# Designing an antibody Fv against a Flavobacterium DUF3858 domain-containing protein

Target: MLFFLNEKNPFKQEKREYPVDFGFPFAKRYAITITLPDNFEVENLPKSLGLIMEDNLGVFKFDVAVVDKKIQLSMIHQINEAIFPVDKYEMLKEYYKTMIAKQTEKIVLKRI

Starting Fv, numbered sequentially along each chain: VH: EVQLLESGGGLVQPGGSLRLTCATSGFYAFVRNMSWVRQAPGKGLEWVSSYDQLESEKYYADSVKGRFTISRDNSKSTLSLHMNSLRAEDSALYFCAKQYYLASTSGWRPSWGQGTLVTVSS VL: DIQMTQSPSTLSASVGDRVTITCRASQSIDDELAWYQQKPGKAPKLLIYTADNLESGVPSRFSGSGSGTEFTLTISSLQPDDFATYYCQHDGSLPWTFGQGTKVEIK

Computed backbone of the complex, before any changes:
């Protein structure tokens, strides 16, 4: 599990009567390097993933690789509109659900 | 559910032009690409062209490169295929397809339209 | 480009038979493979995505397996409605590529 990238899904309601207001478009960028101990290697990595919302309303990028016994991980979470009308609420729910699901995927290590 | 509806097919003479459109409805958070796939009578499925949503890049099969142009109007959720210099071998049923992501399976899943028929004949 | 080779091209079977269709990729495509059923004059119908995930509404007698370069569609007990042509597709990168199809005929 990638607990250090833990964003919680704020959109729990089934339906919503008011727009979602972020105040402004934004991007959050994360870059994390994990150095493996000498007696461990990666058994399983999450797959890298690049996603764009319909109508270019948001972007989620997640990249992970192993380079020289280091796990290099980057994530971009970008919202391109300040205000989402009520008819866009289901799209925002799915975006956050997908992002959270990716962040909870496991990195599995194995002793050598 | 994503729904796709193609239009713009018809009968055209060799060397002529047509514009196909694909309207999308329904709702998914993520789309990888939108594509055109064709099937000539009695033949298999042939990929024609794709628009890559993430990189905003356009791709074409060698058989149509230079003659066909794919474009997307994000504000109207439509994909277009401008077909020029049409040949008899371009006669086919043209399908629009959209590839979207399902978090529950961590996988990409296509959705297809019903197709629009293009016939190139003198 | 990734080539998809489907076998057999035609398959004759009786109702109730177990049917297996194979698709081979020219290089590893991980699990990035879909299976379709198509009846004459109709759009392809998605059966299996991501190699082994059954599409909603598809009967449980259909299953997919495999990864890397070899993939299999299985119909555990063939039904009259399963008379159709089946295609595999690599959809993980562009260009998309399709197998040539397998026509399933009922004896």
């Amino acid at each position: 599990m990638l607990f250090f990238l833990n964003e919680k899904n704020p959109f729990k309601q089934e339906k919503r009567e008011y727009p979602v207001d972020f105040g402004f478009p934004f991007a959050k960028r994360y870059a994390i390097t994990i150095t493996l101990p000498d007696n461990f290697e990666v058994e399983n990595l999450p797959k890298s993933l690049g996603l764009i919302m319909e109508d270019n309303l948001g972007v989620f990028k997640f990249d992970v690789a192993v380079v020289d016994k280091k796990i290099q991980l980057s994530m971009i979470h970008q919202i391109n509109e300040a205000i989402f009308p009520v008819d866009k609420y289901e799209m925002l729910k799915e975006y956050y659900k997908t992002m959270i699901a990716k962040q909870t995927e496991k990195i599995v290590l194995k002793r050598i | 559910e994503v729904q796709l509806l193609e239009s713009g097919g018809g009968l055209v003479q060799p060397g002529g032009s047509l514009r196909l459109t694909c309207a999308t409805s329904g709702f998914y958070a993520f789309v990888r690409n939108m594509s055109w796939v064709r099937q000539a009578p009695g033949k298999g499925l042939e990929w024609v062209s794709s628009y890559d949503q993430l990189e905003s890049e356009k791709y074409y099969a060698d058989s149509v490169k230079g003659r066909f142009t794919i474009s997307r109007d994000n504000s109207k959720s439509t994909l277009s295929l401008h077909m020029n210099s049409l040949r008899a071998e371009d006669s086919a049923l043209y399908f629009c397809a959209k590839q979207y992501y399902l978090a529950s399976t961590s996988g990409w899943r296509p959705s297809w339209g019903q197709g629009t028929l293009v016939t190139v004949s003198s | 480009d990734i080539q998809m080779t489907q076998s057999p091209s035609t398959l004759s079977a009786s109702v109730g038979d177990r049917v297996t269709i194979t698709c081979r990729a020219s290089q590893s495509i991980d699990d990035e493979l879909a299976w379709y059923q198509q009846k004459p004059g109709k759009a392809p119908k998605l059966l299996i995505y991501t190699a082994d995930n059954l599409e909603s509404g598809v009967p449980s007698r259909f299953s997919g397996s495999g990864s890397g370069t070899e993939f299999t569609l299985t119909i555990s007990s063939l039904q009259p409605d399963d008379f159709a042509t089946y295609y595999c597709q690599h959809d993980g990168s562009l260009p998309w590529t399709f197998g040539q199809g397998t026509k399933v005929e009922i004896k």

All structures and effects on binding described here are computer predictions, not measurements.

## The heavy-chain loops and the target's hydrophobic patch

The first variant was heavy F30V/W108E. In CDR-H1, F30 lay against target L51, I52, M53, F60, Y95 and T98, while W108 in CDR-H3 covered target L49 and L51. Predicted affinity decreased, and the starting design remained the template. No reliable binding mode emerged, plausibly because a largely greasy surface had lost its aromatic partners.

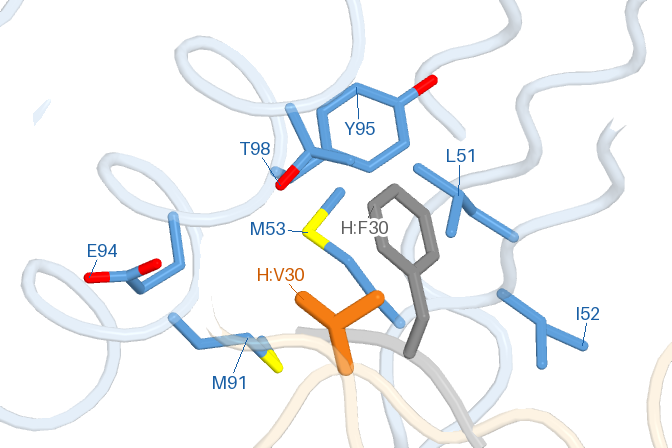
Heavy F30V near target L51, M53 and Y95, with the old side chain gray, the new one orange and target residues blue. Throughout, dashed lines are the polar contacts of just the one model drawn; the text counts only contacts that most of the models share.

Heavy L54F/Y101L changed a CDR-H2 leucine touching target G50 and K61, and a CDR-H3 tyrosine resting on target L49, L51 and T98. This variant underperformed in silico and could not be placed with confidence. Crowding at heavy 54 or a poorer fit at heavy 101 could have been responsible.

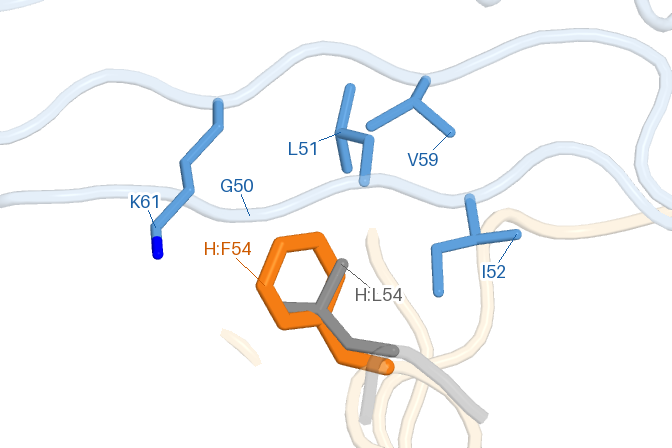
Heavy L54F beside target G50, L51 and K61.

Heavy Q53E/L54V altered that same leucine and its neighbor, which only grazed target I52. Predicted affinity increased greatly, and the variant became the template. E53 had no lasting target contact, and V54 just brushed I52. The gains appeared in CDR-H1, where heavy Y28 hydrogen-bonded to target E54 and heavy A29 paired with its backbone. Meanwhile, heavy K98 lost its salt bridge to E54, and heavy W108 left target L49. A less bulky CDR-H2 may have let CDR-H1 settle along the target strand, though neither edit was tested alone.

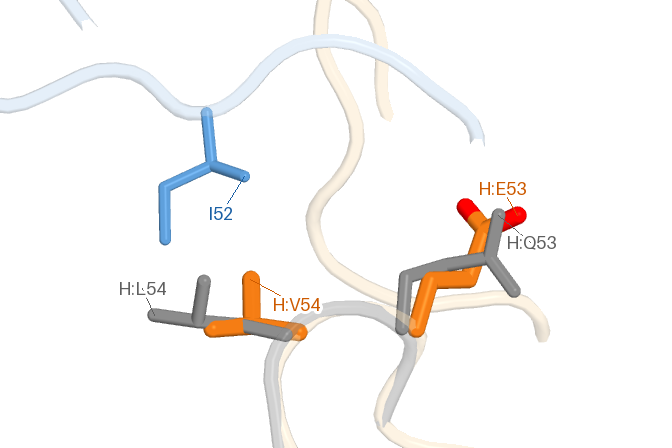
Heavy Q53E/L54V near target I52, with the old binder laid onto the new pose.

## CDR-H1 and its neighbors along the target strand

Heavy Y28V/L102R replaced the tyrosine bonded to target E54 and a leucine that skimmed target E94. It ranked far worse, so the template was kept. Neither new residue engaged the target steadily. Heavy F30 gained contact with target I52, but heavy V31 lost its backbone hydrogen bond to that residue. Valine cannot supply tyrosine's side-chain hydrogen bond, and the loop's alignment may have suffered too.

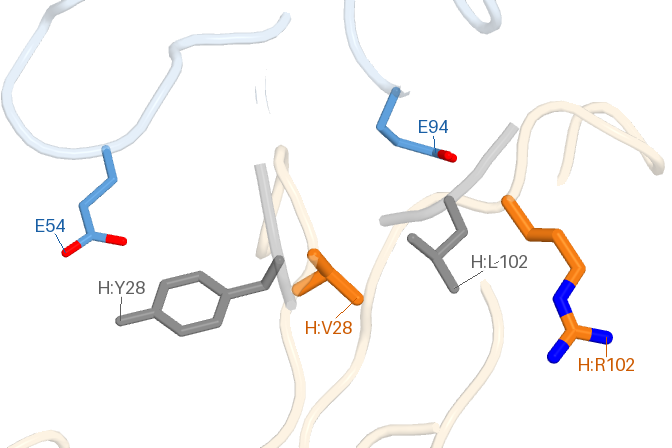
Heavy Y28V/L102R with target E54 and E94.

In heavy F30Y/V54D, the outgoing phenylalanine sat among target L51, M53, Y95 and T98, and the valine lightly touched target I52. This variant was expected to be a much weaker binder. Its placement was uncertain. Both edits brought polar groups toward nonpolar surface, where shedding water is costly without a new partner.

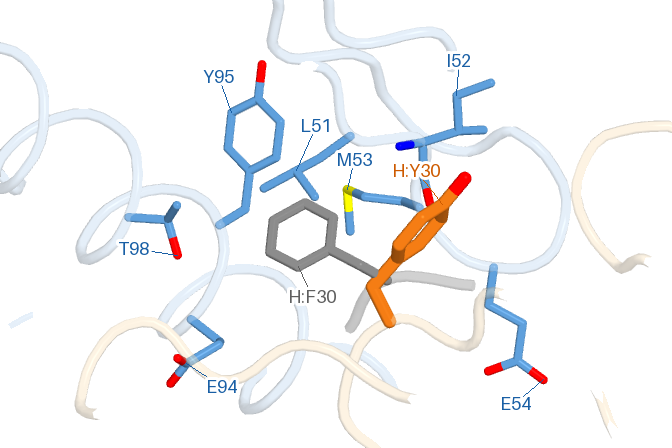
Heavy F30Y near target L51, M53 and Y95, with the variant laid onto the earlier design's pose.

Next came heavy A29P/V54I/L102S. A29 paired with the backbone of target E54 and touched target M91 and E94, while V54 and L102 made only glancing contacts with target I52 and E94, respectively. Predicted affinity fell sharply, and no dependable complex was obtained. Proline restricts the backbone and lacks an amide hydrogen, so it may have disturbed the pairing, but the other edits could also have contributed.

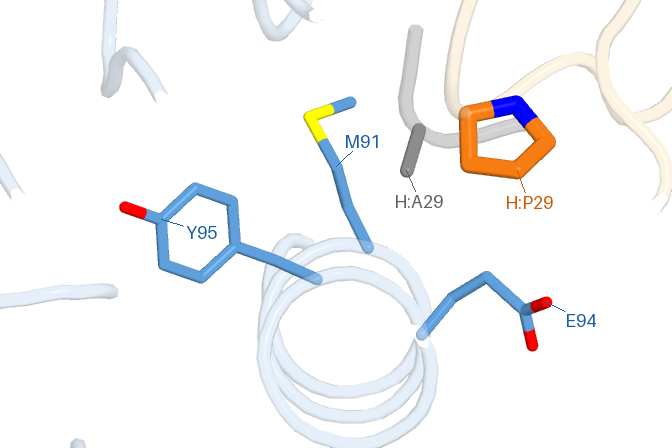
Heavy A29P beside target M91, E94 and Y95.

Heavy F30Y/V31G changed the phenylalanine in the hydrophobic patch along with a valine that touched target I52 and E54 and bonded to the I52 backbone. The pair underperformed badly in silico. Again, the binding mode was unresolved. Glycine may have loosened the loop, and the recurrence of F30Y suggested, without proving, that its hydroxyl suited the patch poorly.

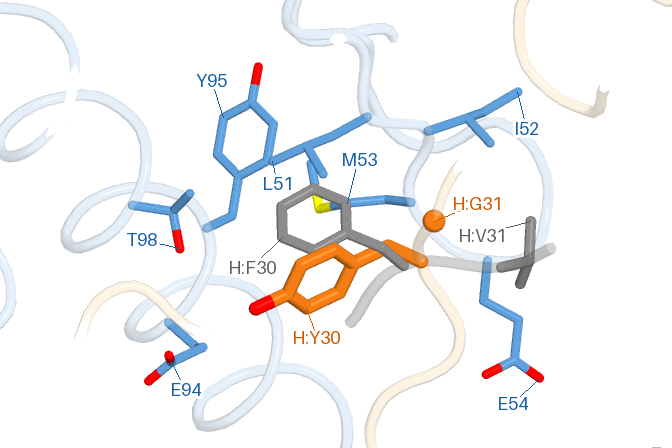
Heavy F30Y/V31G near target L51, I52, M53, E54 and Y95.

## The target helix and the flanks of the site

Heavy A29K/Y101W enlarged the alanine beside target M91 and E94 and the tyrosine over target L49, L51 and T98. The variant ranked much worse than the template. W101 kept the tyrosine's partners, but K29 retained only the backbone bond to target E54. Heavy Y28 moved from E54 to target K88 and M91, heavy F30 also reached M91, and heavy F27 left target E90. The larger ring may have shifted the binder enough to deny lysine a partner.

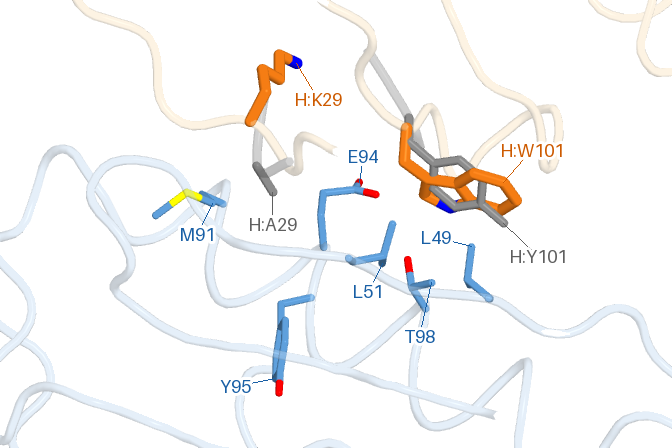
Heavy A29K/Y101W with target L49, L51, M91, E94 and T98.

Heavy F27V/A103V involved two residues facing the helix. F27 leaned on target E90, and A103 touched target K97 and T98 and made a backbone hydrogen bond to target E94. A steep decrease in predicted affinity followed. V27 had no stable contact, and V103 kept only T98. Heavy K98 regained its salt bridge to target E54, but heavy Y28 and A29 lost their hydrogen bonds there. A weaker hold on the helix may have unsettled CDR-H1.

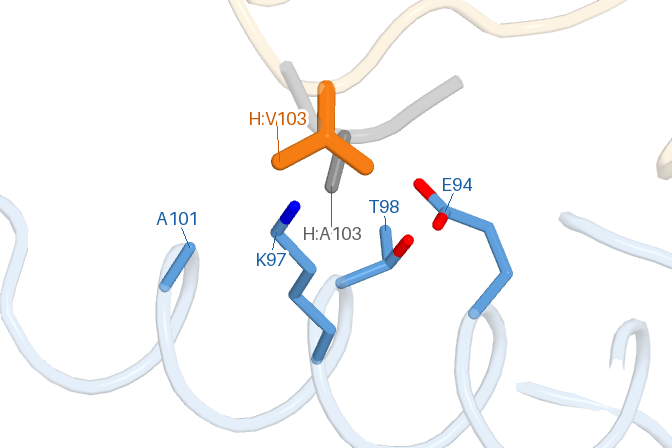
Heavy A103V beside target E94, K97 and T98.

With heavy V54I/S104Q, the edits fell on the valine grazing target I52 and a serine with no consistent target contact. The result was expected to be a far weaker binder. It could not be positioned reliably, and the old contacts offer little explanation. Both variants carrying V54I fared poorly, which hinted at limited room at heavy 54.

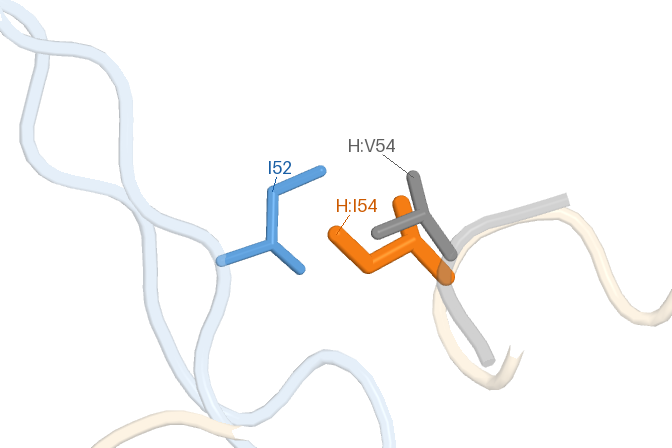
Heavy V54I near target I52, with the variant laid onto the earlier design's pose.

Heavy A29K/V31S/S106Q changed the residues paired with the backbones of target E54 and I52, plus a CDR-H3 serine that did not steadily reach the target. It outperformed the template in silico and replaced it. Both backbone bonds survived a shift in pose, and K29 now lay against target M91 and E94, forming a salt bridge with the latter. S31 gave up valine's packing, and Q106 brushed target A101. Heavy F30 traded target T98 for M91 and E94, and heavy R32 reached target G50. Heavy F27 left target E90, and heavy Y28 lost its hydrogen bond to E54.

The salt bridge plausibly helped. However, A29K had not formed it alongside Y101W, so any benefit seemed to depend on the accompanying residues.

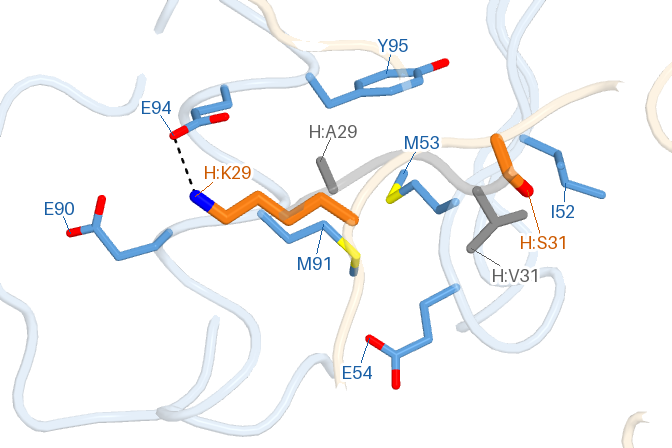
Heavy A29K/V31S with target I52, E54, M91 and E94.

Heavy E55F/Y101T replaced a glutamate that formed a salt bridge with target K61, despite lying near the like-charged target D63, and the tyrosine covering target L49 and L51. This variant ranked far below the new template. F55 still touched K61 but could not pair with its charge, and T101 lost steady contact. Heavy S104 gained a hydrogen bond to target T98, while heavy K29 lost its salt bridge and heavy R32 left target G50. Any relief of repulsion from D63 was apparently outweighed by these losses.

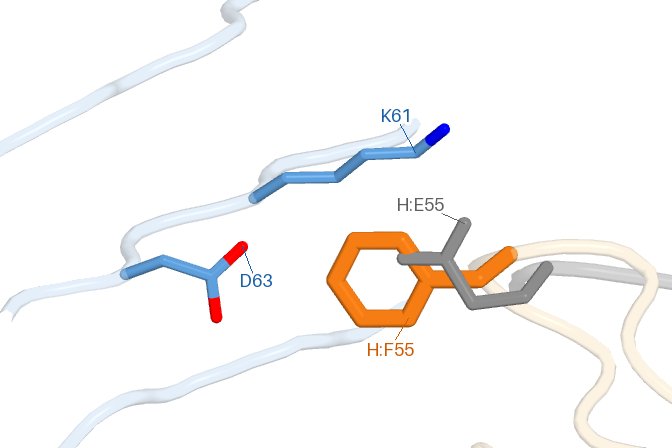
Heavy E55F beside target K61 and D63.

In heavy F30H/R32N, the original ring contacted target L51, M53, M91, E94 and Y95, and the arginine lay over target G50. Predicted affinity decreased substantially, leaving the template unchanged. H30 kept those neighbors and added hydrogen bonds to the M91 and Y95 backbones, while N32 only skimmed G50. Heavy Y101 regained target T98, but heavy K29 lost its backbone bond, its salt bridge and its contact with M91. The new hydrogen bonds probably could not repay both the burial of a polar ring and the loosening of K29.

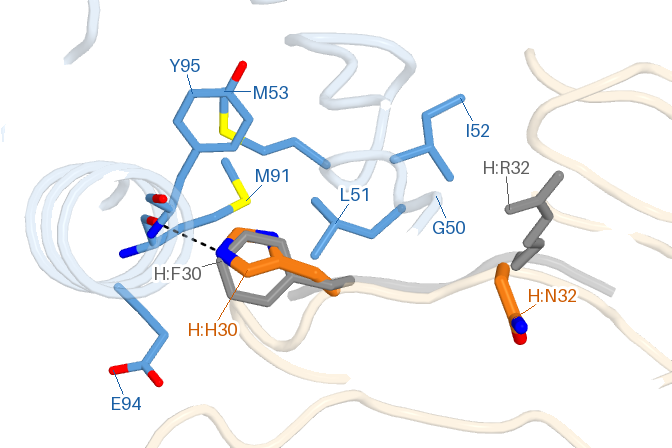
Heavy F30H/R32N with target G50, L51, M53, M91 and Y95.

## CDR-H3 and the light-chain edge

Heavy Y100L/light E32D changed a tyrosine with no persistent target contact and a CDR-L1 glutamate that formed a salt bridge with target K47. The variant outperformed the template in silico and took its place. L100 likewise stayed clear of the target, and D32 preserved the bridge. The contacts do not explain the gain, although a shorter, less flexible acid or a change in CDR-H3 shape might have helped.

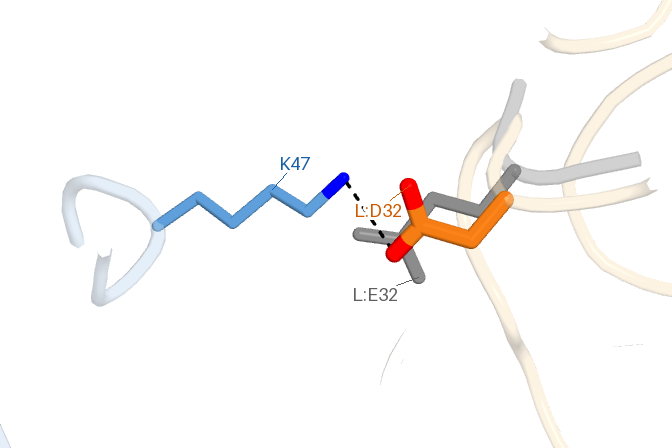
Light E32D beside target K47.

## What the target wants from a binder

The best design carried heavy A29K/V31S/Q53E/L54V/Y100L/S106Q and light E32D, and was expected to be a much stronger binder than the starting Fv.

Its sequence: VH: EVQLLESGGGLVQPGGSLRLTCATSGFYKFSRNMSWVRQAPGKGLEWVSSYDEVESEKYYADSVKGRFTISRDNSKSTLSLHMNSLRAEDSALYFCAKQLYLASTQGWRPSWGQGTLVTVSS VL: DIQMTQSPSTLSASVGDRVTITCRASQSIDDDLAWYQQKPGKAPKLLIYTADNLESGVPSRFSGSGSGTEFTLTISSLQPDDFATYYCQHDGSLPWTFGQGTKVEIK

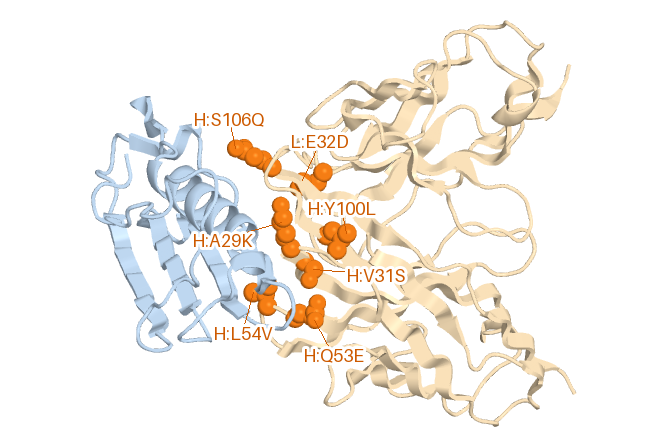
The final complex, with the target pale blue, the binder pale orange and side chains that differ from the start as orange spheres.

The predictions favor a CDR-H1 whose backbone pairs with target I52 and E54 through heavy 31 and 29. They favor phenylalanine at heavy 30, between target L51 and M53 on the strand and M91 and Y95 on the helix. Tyrosine at heavy 101 and tryptophan at heavy 108 cover the neighboring leucines, tyrosine at heavy 28 rests on target E54, and arginine at heavy 32 lies over target G50. Compact side chains appear to suit heavy 54 (valine) and heavy 103 (alanine).

Around this core, the predictions favor complementary charges: lysine at heavy 29 where it can reach target E94, glutamate at heavy 55 for target K61, and acids at light 31 and 32 for target K47.

They disfavor smaller or more polar residues at heavy 30, larger or charged ones at heavy 54, the tested replacements of heavy Y101, and edits likely to distort the CDR-H1 backbone. Because every variant combined edits, these preferences are inferences rather than isolated effects.